Side Chains at the Interface of a Minibinder and a YolD-like Protein

The target is a YolD-like family protein from Alicyclobacillaceae, possibly a single domain of it: MRIIDGNIFESMRIILPEHCEAMKRLEKEEKRQPRPVLDEQKIEEMSRVLADAIQDQRYISVIVYKPFGPDRVEIIPEKIDPYSKQLKGKDQEGNMRNIPLTDLIDVE

The starting design is a helical minibinder of 69 residues: SLLEQIEEGIKELKELAEENGSERLRYMYRMAKEMMQAPSGSEEEQRAYYFALAIMLRVMIREVKKQQQ

Predicted complex (target, then binder):
């Protein structure tokens, strides 16, 4: 039989900073979202929207994968750069945006 | 499958490059071939890489075909 009353130091325990930081890292990693799986139909749809928007020079919403929640970016896409594998476009403030194609999960 | 779609796109890009004699299209074809050969990382990262390649190929081919109109 274990004696629980022998744990009087439990209330006086000092949590070391590195232990707290390790706990935070483990909790954060549990919330990491996997990359979505895109099927053939979705890839075709995204490709059509991108190609048309580049030609028409109109705004689209681009949904960008992030491990802890996607970002939404509004841009006029200008081109796909095959060397850097990026979608290049300009946002509403006129700033150039470069979005890695590997992080592209949707376009609207 | 996704790999079959990519292979078909690369074949189509090669044919377009040969028909047009375009150095830009030949460059795009070489880049696509290289991308097929060397994904690394986790299975998830490799899958994202092939999604990117499929999208790039489809957009480039659509743009080339529209310019030929």
């Amino acid at each position: 039989m274990r004696i629980i009353d022998g744990n009087i130091f439990e209330s006086m325990r000092i949590i070391l900073p590195e232990h707290c930081e390790a706990m935070k890292r483990l909790e954060k990693e549990e919330k990491r979202q996997p990359r979505p799986v895109l099927d053939e139909q979705k890839i075709e749809e995204m490709s059509r929207v991108l190609a048309d928007a580049i030609q028409d020079q109109r705004y689209i919403s681009v949904i960008v994968y992030k491990p802890f929640g996607p970002d939404r970016v509004e841009i006029i896409p200008e081109k796909i750069d095959p060397y850097s594998k990026q979608l290049k476009g300009k946002d509403q403030e006129g700033n150039m945006r470069n979005i890695p194609l590997t992080d592209l999960i949707d376009v609207e | 499958s996704l790999l079959e779609q990519i292979e078909e796109g690369i074949k189509e890009l090669k044919e377009l490059a040969e028909e047009n004699g375009s150095e830009r299209l030949r460059y795009m074809y070489r880049m696509a071939k290289e991308m097929m050969q060397a994904p690394s990382g986790s299975e998830e990262e490799q899958r994202a890489y092939y999604f990117a390649l499929a999208i790039m190929l489809r957009v480039m081919i659509r743009e080339v075909k529209k310019q030929q109109q």

The site includes a loop from Pro34 to Leu38, a helix from Glu40 to Gln55, and a patch formed by Ile80, Pro82, Tyr83, Lys85, Leu101 and Thr102. The binder meets it mainly through its third helix. All structures and effects on binding described here come from computer prediction, not laboratory measurement. Each variant is compared with the working design, meaning the best so far.

We begin by changing alanine 48 to threonine in the binder's third helix, where the alanine rests against target Arg35. With threonine in place, the binder is predicted to underperform the working design. The binder shifts, and Thr48 lies against the target's Lys85, Leu101 and Thr102 instead. The larger, branched side chain probably does not fit the original arrangement. Alanine stays.

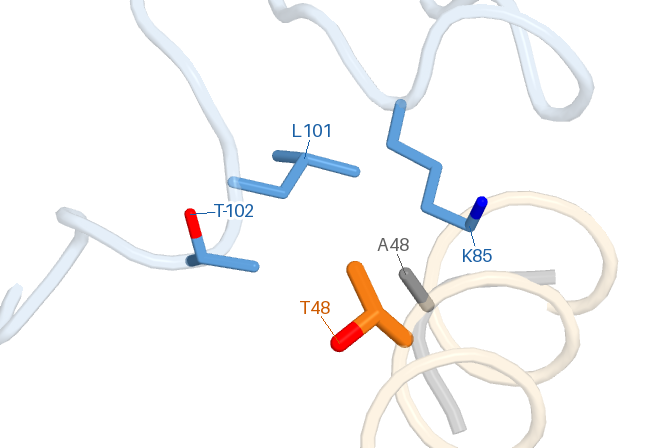
Alanine 48 to threonine near target Lys85, Leu101 and Thr102, with the old binder overlaid on the new pose (old side chain gray, new orange, target residues blue). Each close-up shows one of several predicted models, with close polar atoms joined by dashes; the text goes by what most predictions agree on, which may be fewer bonds.

Further along that helix, Val59 sits against the target's Ser47, Ala51 and Ile80. The variant valine 59 to isoleucine is predicted to be affinity-lowering. The binder again moves, and Ile59 touches target Ala51 and Ile54. Since isoleucine adds only one carbon, this space appears to have little room to spare. We keep valine.

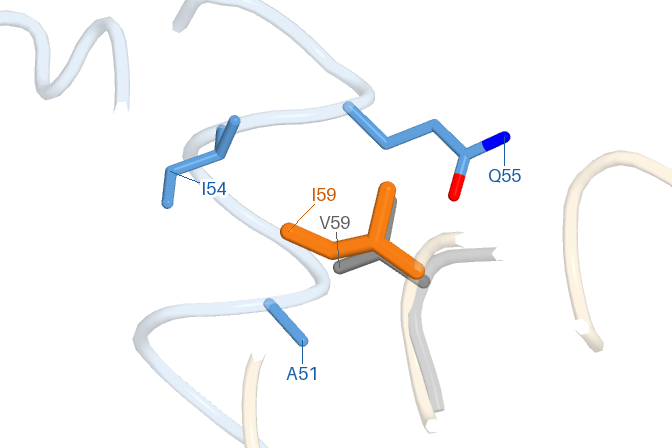
Valine 59 to isoleucine beside target Ala51, Ile54 and Gln55, with the old binder overlaid on the new pose.

Near the end of the same helix, Lys66 forms a salt bridge with target Asp52 and a hydrogen bond with Gln55. Once we change lysine 66 to glutamate, the modelled interaction is undermined. Glu66 only grazes Gln55. Reversing the charge removes the attraction to Asp52, which likely explains the loss, and lysine is retained.

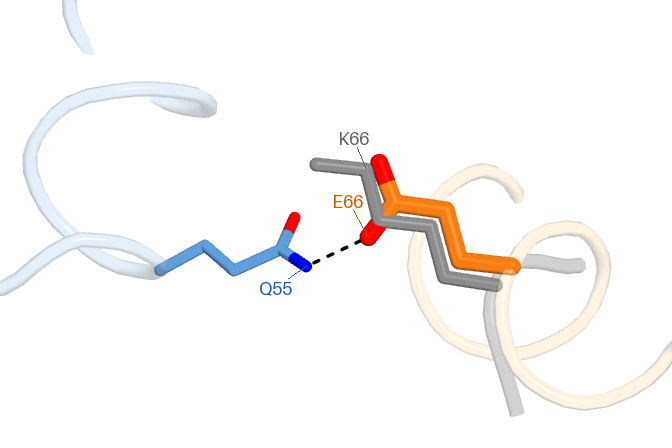
Lysine 66 to glutamate beside target Gln55, with the old binder overlaid on the new pose.

One turn back, binder Arg62 makes salt bridges with target Glu44 and Asp52 and leans on Arg48 and Ala51. With arginine 62 to isoleucine, the predicted hold on the target tightens greatly. Ile62 gives up the salt bridges and nestles against Ser47, Arg48 and Ala51. Exposed salt bridges often contribute little because water competes for the charges. A compact hydrophobic group may cover this surface better, while also removing a positive charge beside target Arg48. This variant becomes the working design.

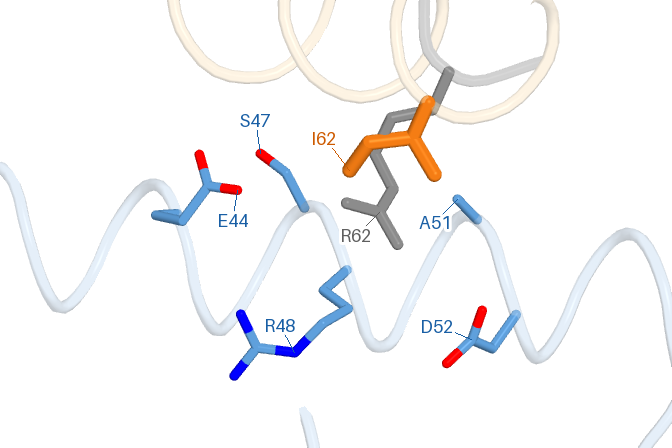
Arginine 62 to isoleucine among target Glu44, Ser47, Arg48, Ala51 and Asp52.

In the binder's second helix we change tyrosine 27 to arginine, replacing a ring that lies against target Tyr83. Here the substitution lowers predicted binding. Arg27 finds no lasting partner on the target, suggesting that a flexible, charged chain is a poor replacement for the aromatic contact. Tyrosine remains.

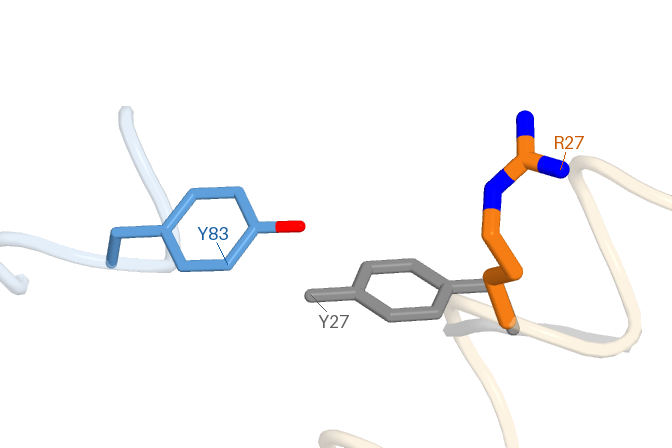
Tyrosine 27 to arginine near target Tyr83.

Returning to the third helix, we change valine 59 to methionine. The valine now touches target Leu50 as well as Ser47, Ala51 and Ile80. In brief, the prediction is much worse. The model cannot place this binder with confidence, so its contacts cannot be interpreted. Together with the isoleucine result, this suggests a space too tight for larger side chains, and valine stays.

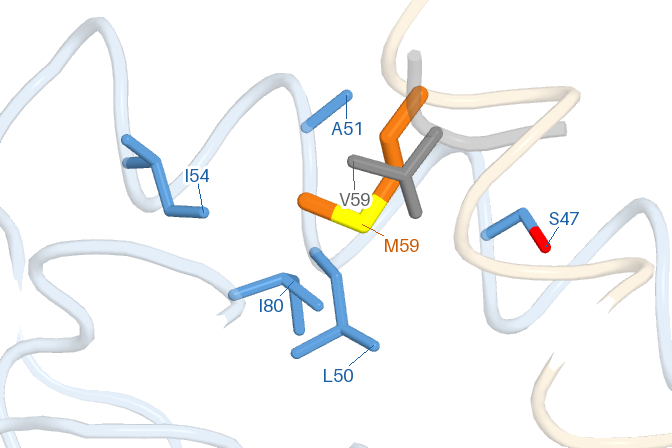
Valine 59 to methionine with target Ser47, Leu50, Ala51, Ile54 and Ile80.

Early in the third helix, binder Glu44 rests on target Pro34 and Arg35 and hydrogen bonds to the Arg35 backbone. With glutamate 44 changed to tyrosine, the binder is expected to fall far short of the working design. Tyr44 still hydrogen bonds to Arg35 but leaves Pro34, and binder Phe51 loses touch with target Val37. The ring may disturb the fit along this loop, and losing a negative charge near an arginine may add to the cost. We keep glutamate.

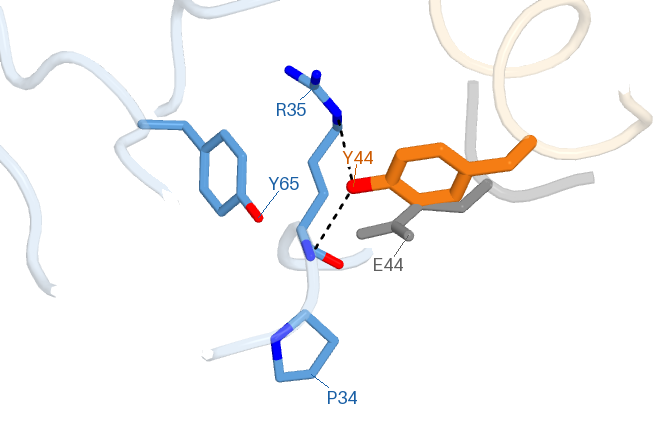
Glutamate 44 to tyrosine near target Pro34, Arg35 and Tyr65.

In the middle of that helix, Ala54 contacts target Ile43. The variant alanine 54 to serine is predicted to be strongly affinity-lowering. Ser54 hydrogen bonds to target Ser47 in a shifted pose, and the binder's Gln5, Met28 and Met35 lose their former contacts. A hydroxyl probably suits the nonpolar Ile43 poorly, and the new hydrogen bond does not compensate. Alanine is retained.

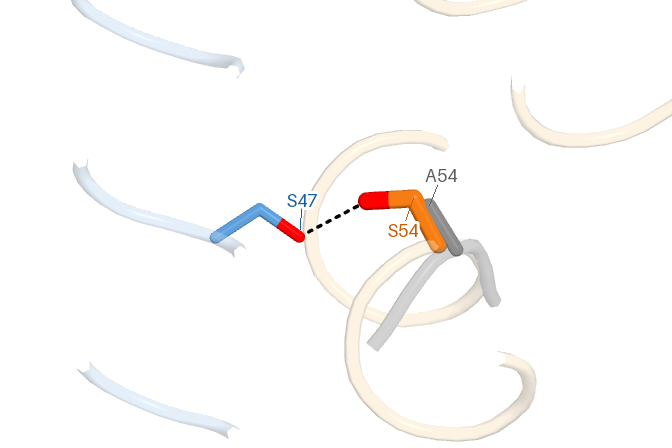
Alanine 54 to serine beside target Ser47, with the old binder overlaid on the new pose.

A turn earlier, binder Phe51 lies against the target's Val37, Leu38 and Ile43. Once we change phenylalanine 51 to glutamate, the computed interaction is strengthened. Glu51 still touches Leu38 and Ile43 and adds a hydrogen bond to the Leu38 backbone, while binder Ile55 comes against Ile43. Even among hydrophobic side chains, a loop can expose a backbone NH, and a carboxylate that accepts its hydrogen bond plausibly anchors the helix. The working design now carries Glu51 and Ile62.

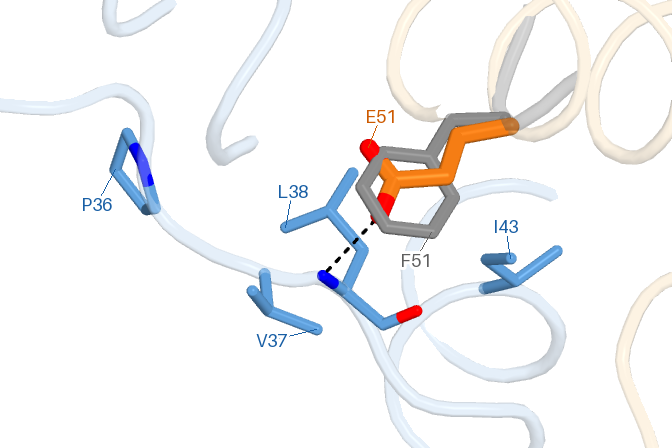
Phenylalanine 51 to glutamate beside target Pro36, Val37, Leu38 and Ile43.

Arg30, in the binder's second helix, has no consistent contact with the target. With arginine 30 to glutamine, the predicted hold is essentially unchanged. Gln30 also stays clear of the target, which presumably explains the indifference. The substitution is not carried forward.

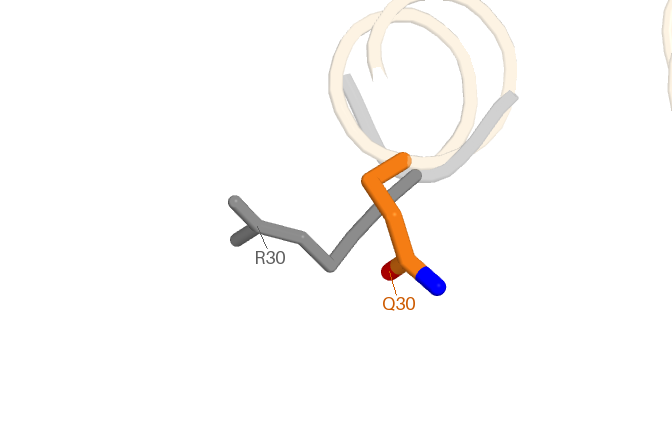
Arginine 30 to glutamine, with no target residue close enough to be drawn.

Back in the third helix, we change alanine 54 to leucine, at the contact with target Ile43. Here the substitution keeps predicted binding about steady. Leu54 touches the same residue. Set beside the serine result, this suggests that nonpolar character matters more than size at this position. The working design keeps alanine.

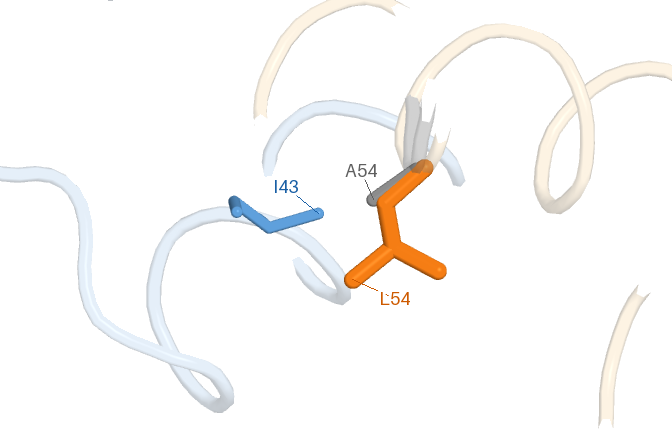
Alanine 54 to leucine against target Ile43.

Next is glutamate 63 to glutamine, in the same helix, where the glutamate only brushes target Ala51 and Ile54. In a word, the prediction is neutral. Gln63 is just as peripheral, so the charge seems to matter little. The binder's Tyr27 and Met31 pick up contacts with target Tyr83, without evident benefit. Glutamate stays.

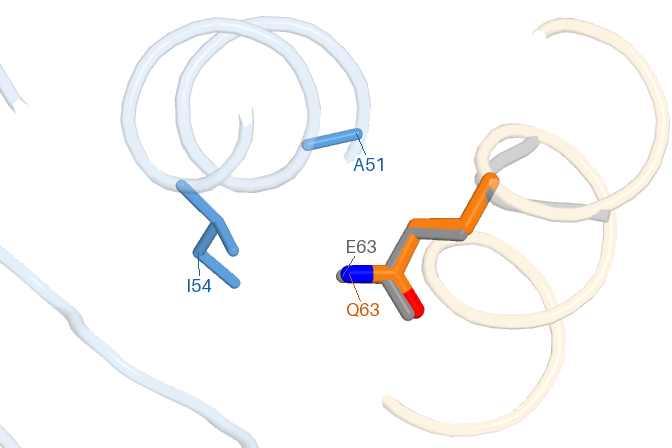
Glutamate 63 to glutamine near target Ala51 and Ile54.

In the second helix, Met28 rests on target Pro82. With methionine 28 changed to leucine, the binder is predicted to roughly match the working design. Leu28 covers the same proline, and either hydrophobic side chain appears adequate. We keep methionine.

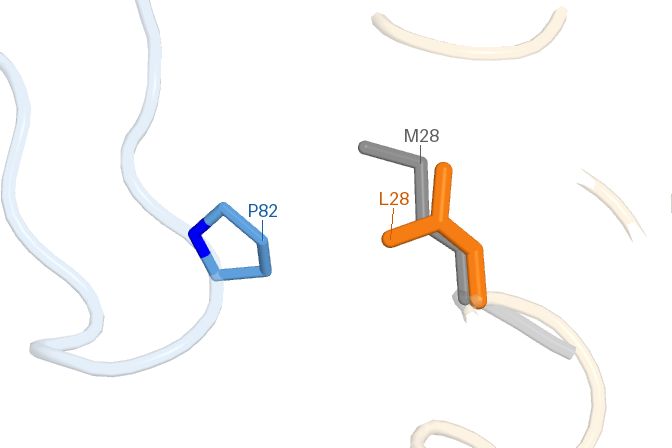
Methionine 28 to leucine against target Pro82.

In the binder's first helix, Gln5 touches target Glu40. The variant glutamine 5 to methionine is predicted to be affinity-preserving. Met5 keeps that contact and also reaches Ile43, while binder Arg58 loses its packing against target Glu44. The gain and loss may offset each other. Glutamine remains.

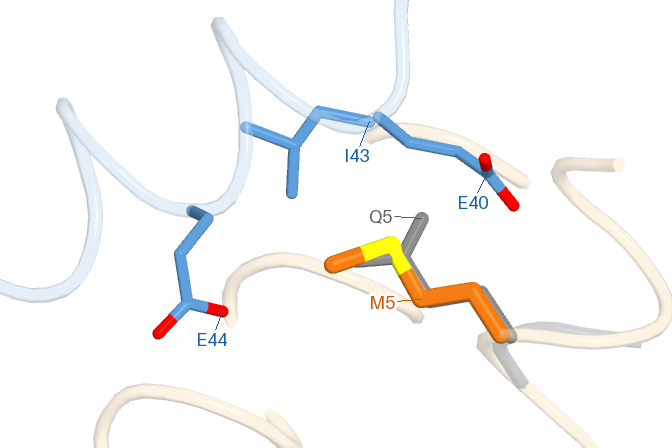
Glutamine 5 to methionine near target Glu40, Ile43 and Glu44.

In the third helix, Glu51 hydrogen bonds to the backbone of target Leu38 and touches Leu38 and Ile43. Once we change glutamate 51 to leucine, the modelled interaction is severely undermined. Leu51 touches the same residues but cannot form the hydrogen bond, and the binder's Ala54 and Ile55 come away from Ile43. Both phenylalanine and leucine trail glutamate, which supports the inference that the backbone bond is what counts here. Glutamate is retained.

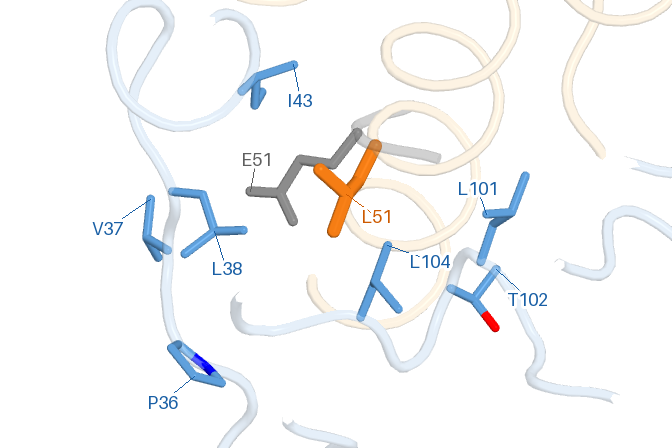
Glutamate 51 to leucine with target Pro36, Val37, Leu38, Ile43, Leu101, Thr102 and Leu104.

Also in the third helix, Met56 lies across target Ile80 and Pro82. With methionine 56 to alanine, the computed hold is about the same. Ala56 touches only Pro82, while the binder's Met31 and Met35 gain contact with target Tyr83, perhaps making up for the lost bulk. Methionine stays.

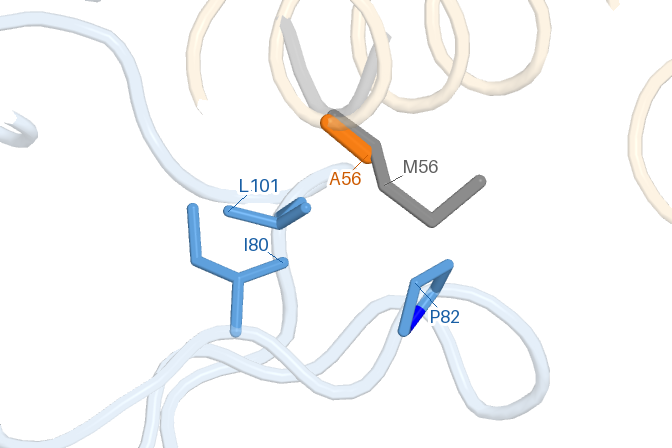
Methionine 56 to alanine near target Ile80, Pro82 and Leu101.

The best design overall combines arginine 62 to isoleucine with phenylalanine 51 to glutamate. It has a confidently modelled interface and is predicted to bind far better than the starting design. Its sequence is: SLLEQIEEGIKELKELAEENGSERLRYMYRMAKEMMQAPSGSEEEQRAYYEALAIMLRVMIIEVKKQQQ

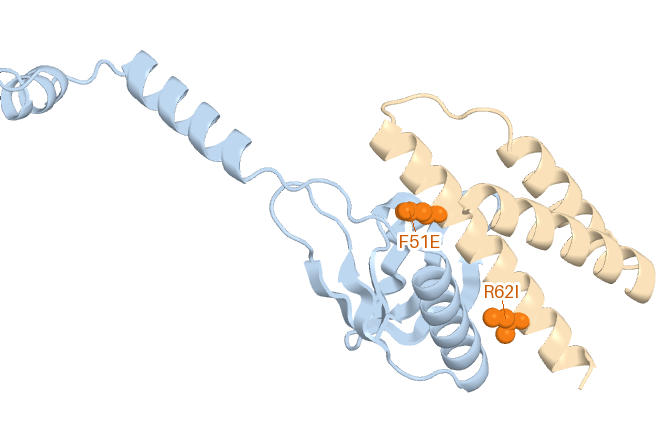
The whole final complex, with the target pale blue, the binder pale orange, and side chains that differ from the start as orange spheres.

For this target, the predictions favor a binder whose third helix carries the interface. Along the target's loop, they favor glutamate at binder position 51 to bond with the Leu38 backbone, and glutamate at 44 and alanine at 48 beside Arg35. Along the target's helix, they favor a nonpolar residue at binder position 54 against Ile43, valine at 59, a compact hydrophobic residue such as isoleucine at 62, and lysine at 66 facing Asp52. From the binder's second helix, tyrosine at 27 is preferred near target Tyr83. Binder positions 5, 28, 30, 56 and 63 tolerate the substitutions tried.

The predictions argue against extra bulk at binder positions 48 and 59, tyrosine at 44, a purely hydrophobic side chain at 51, serine at 54, arginine at 27 or 62, and a negative charge at 66.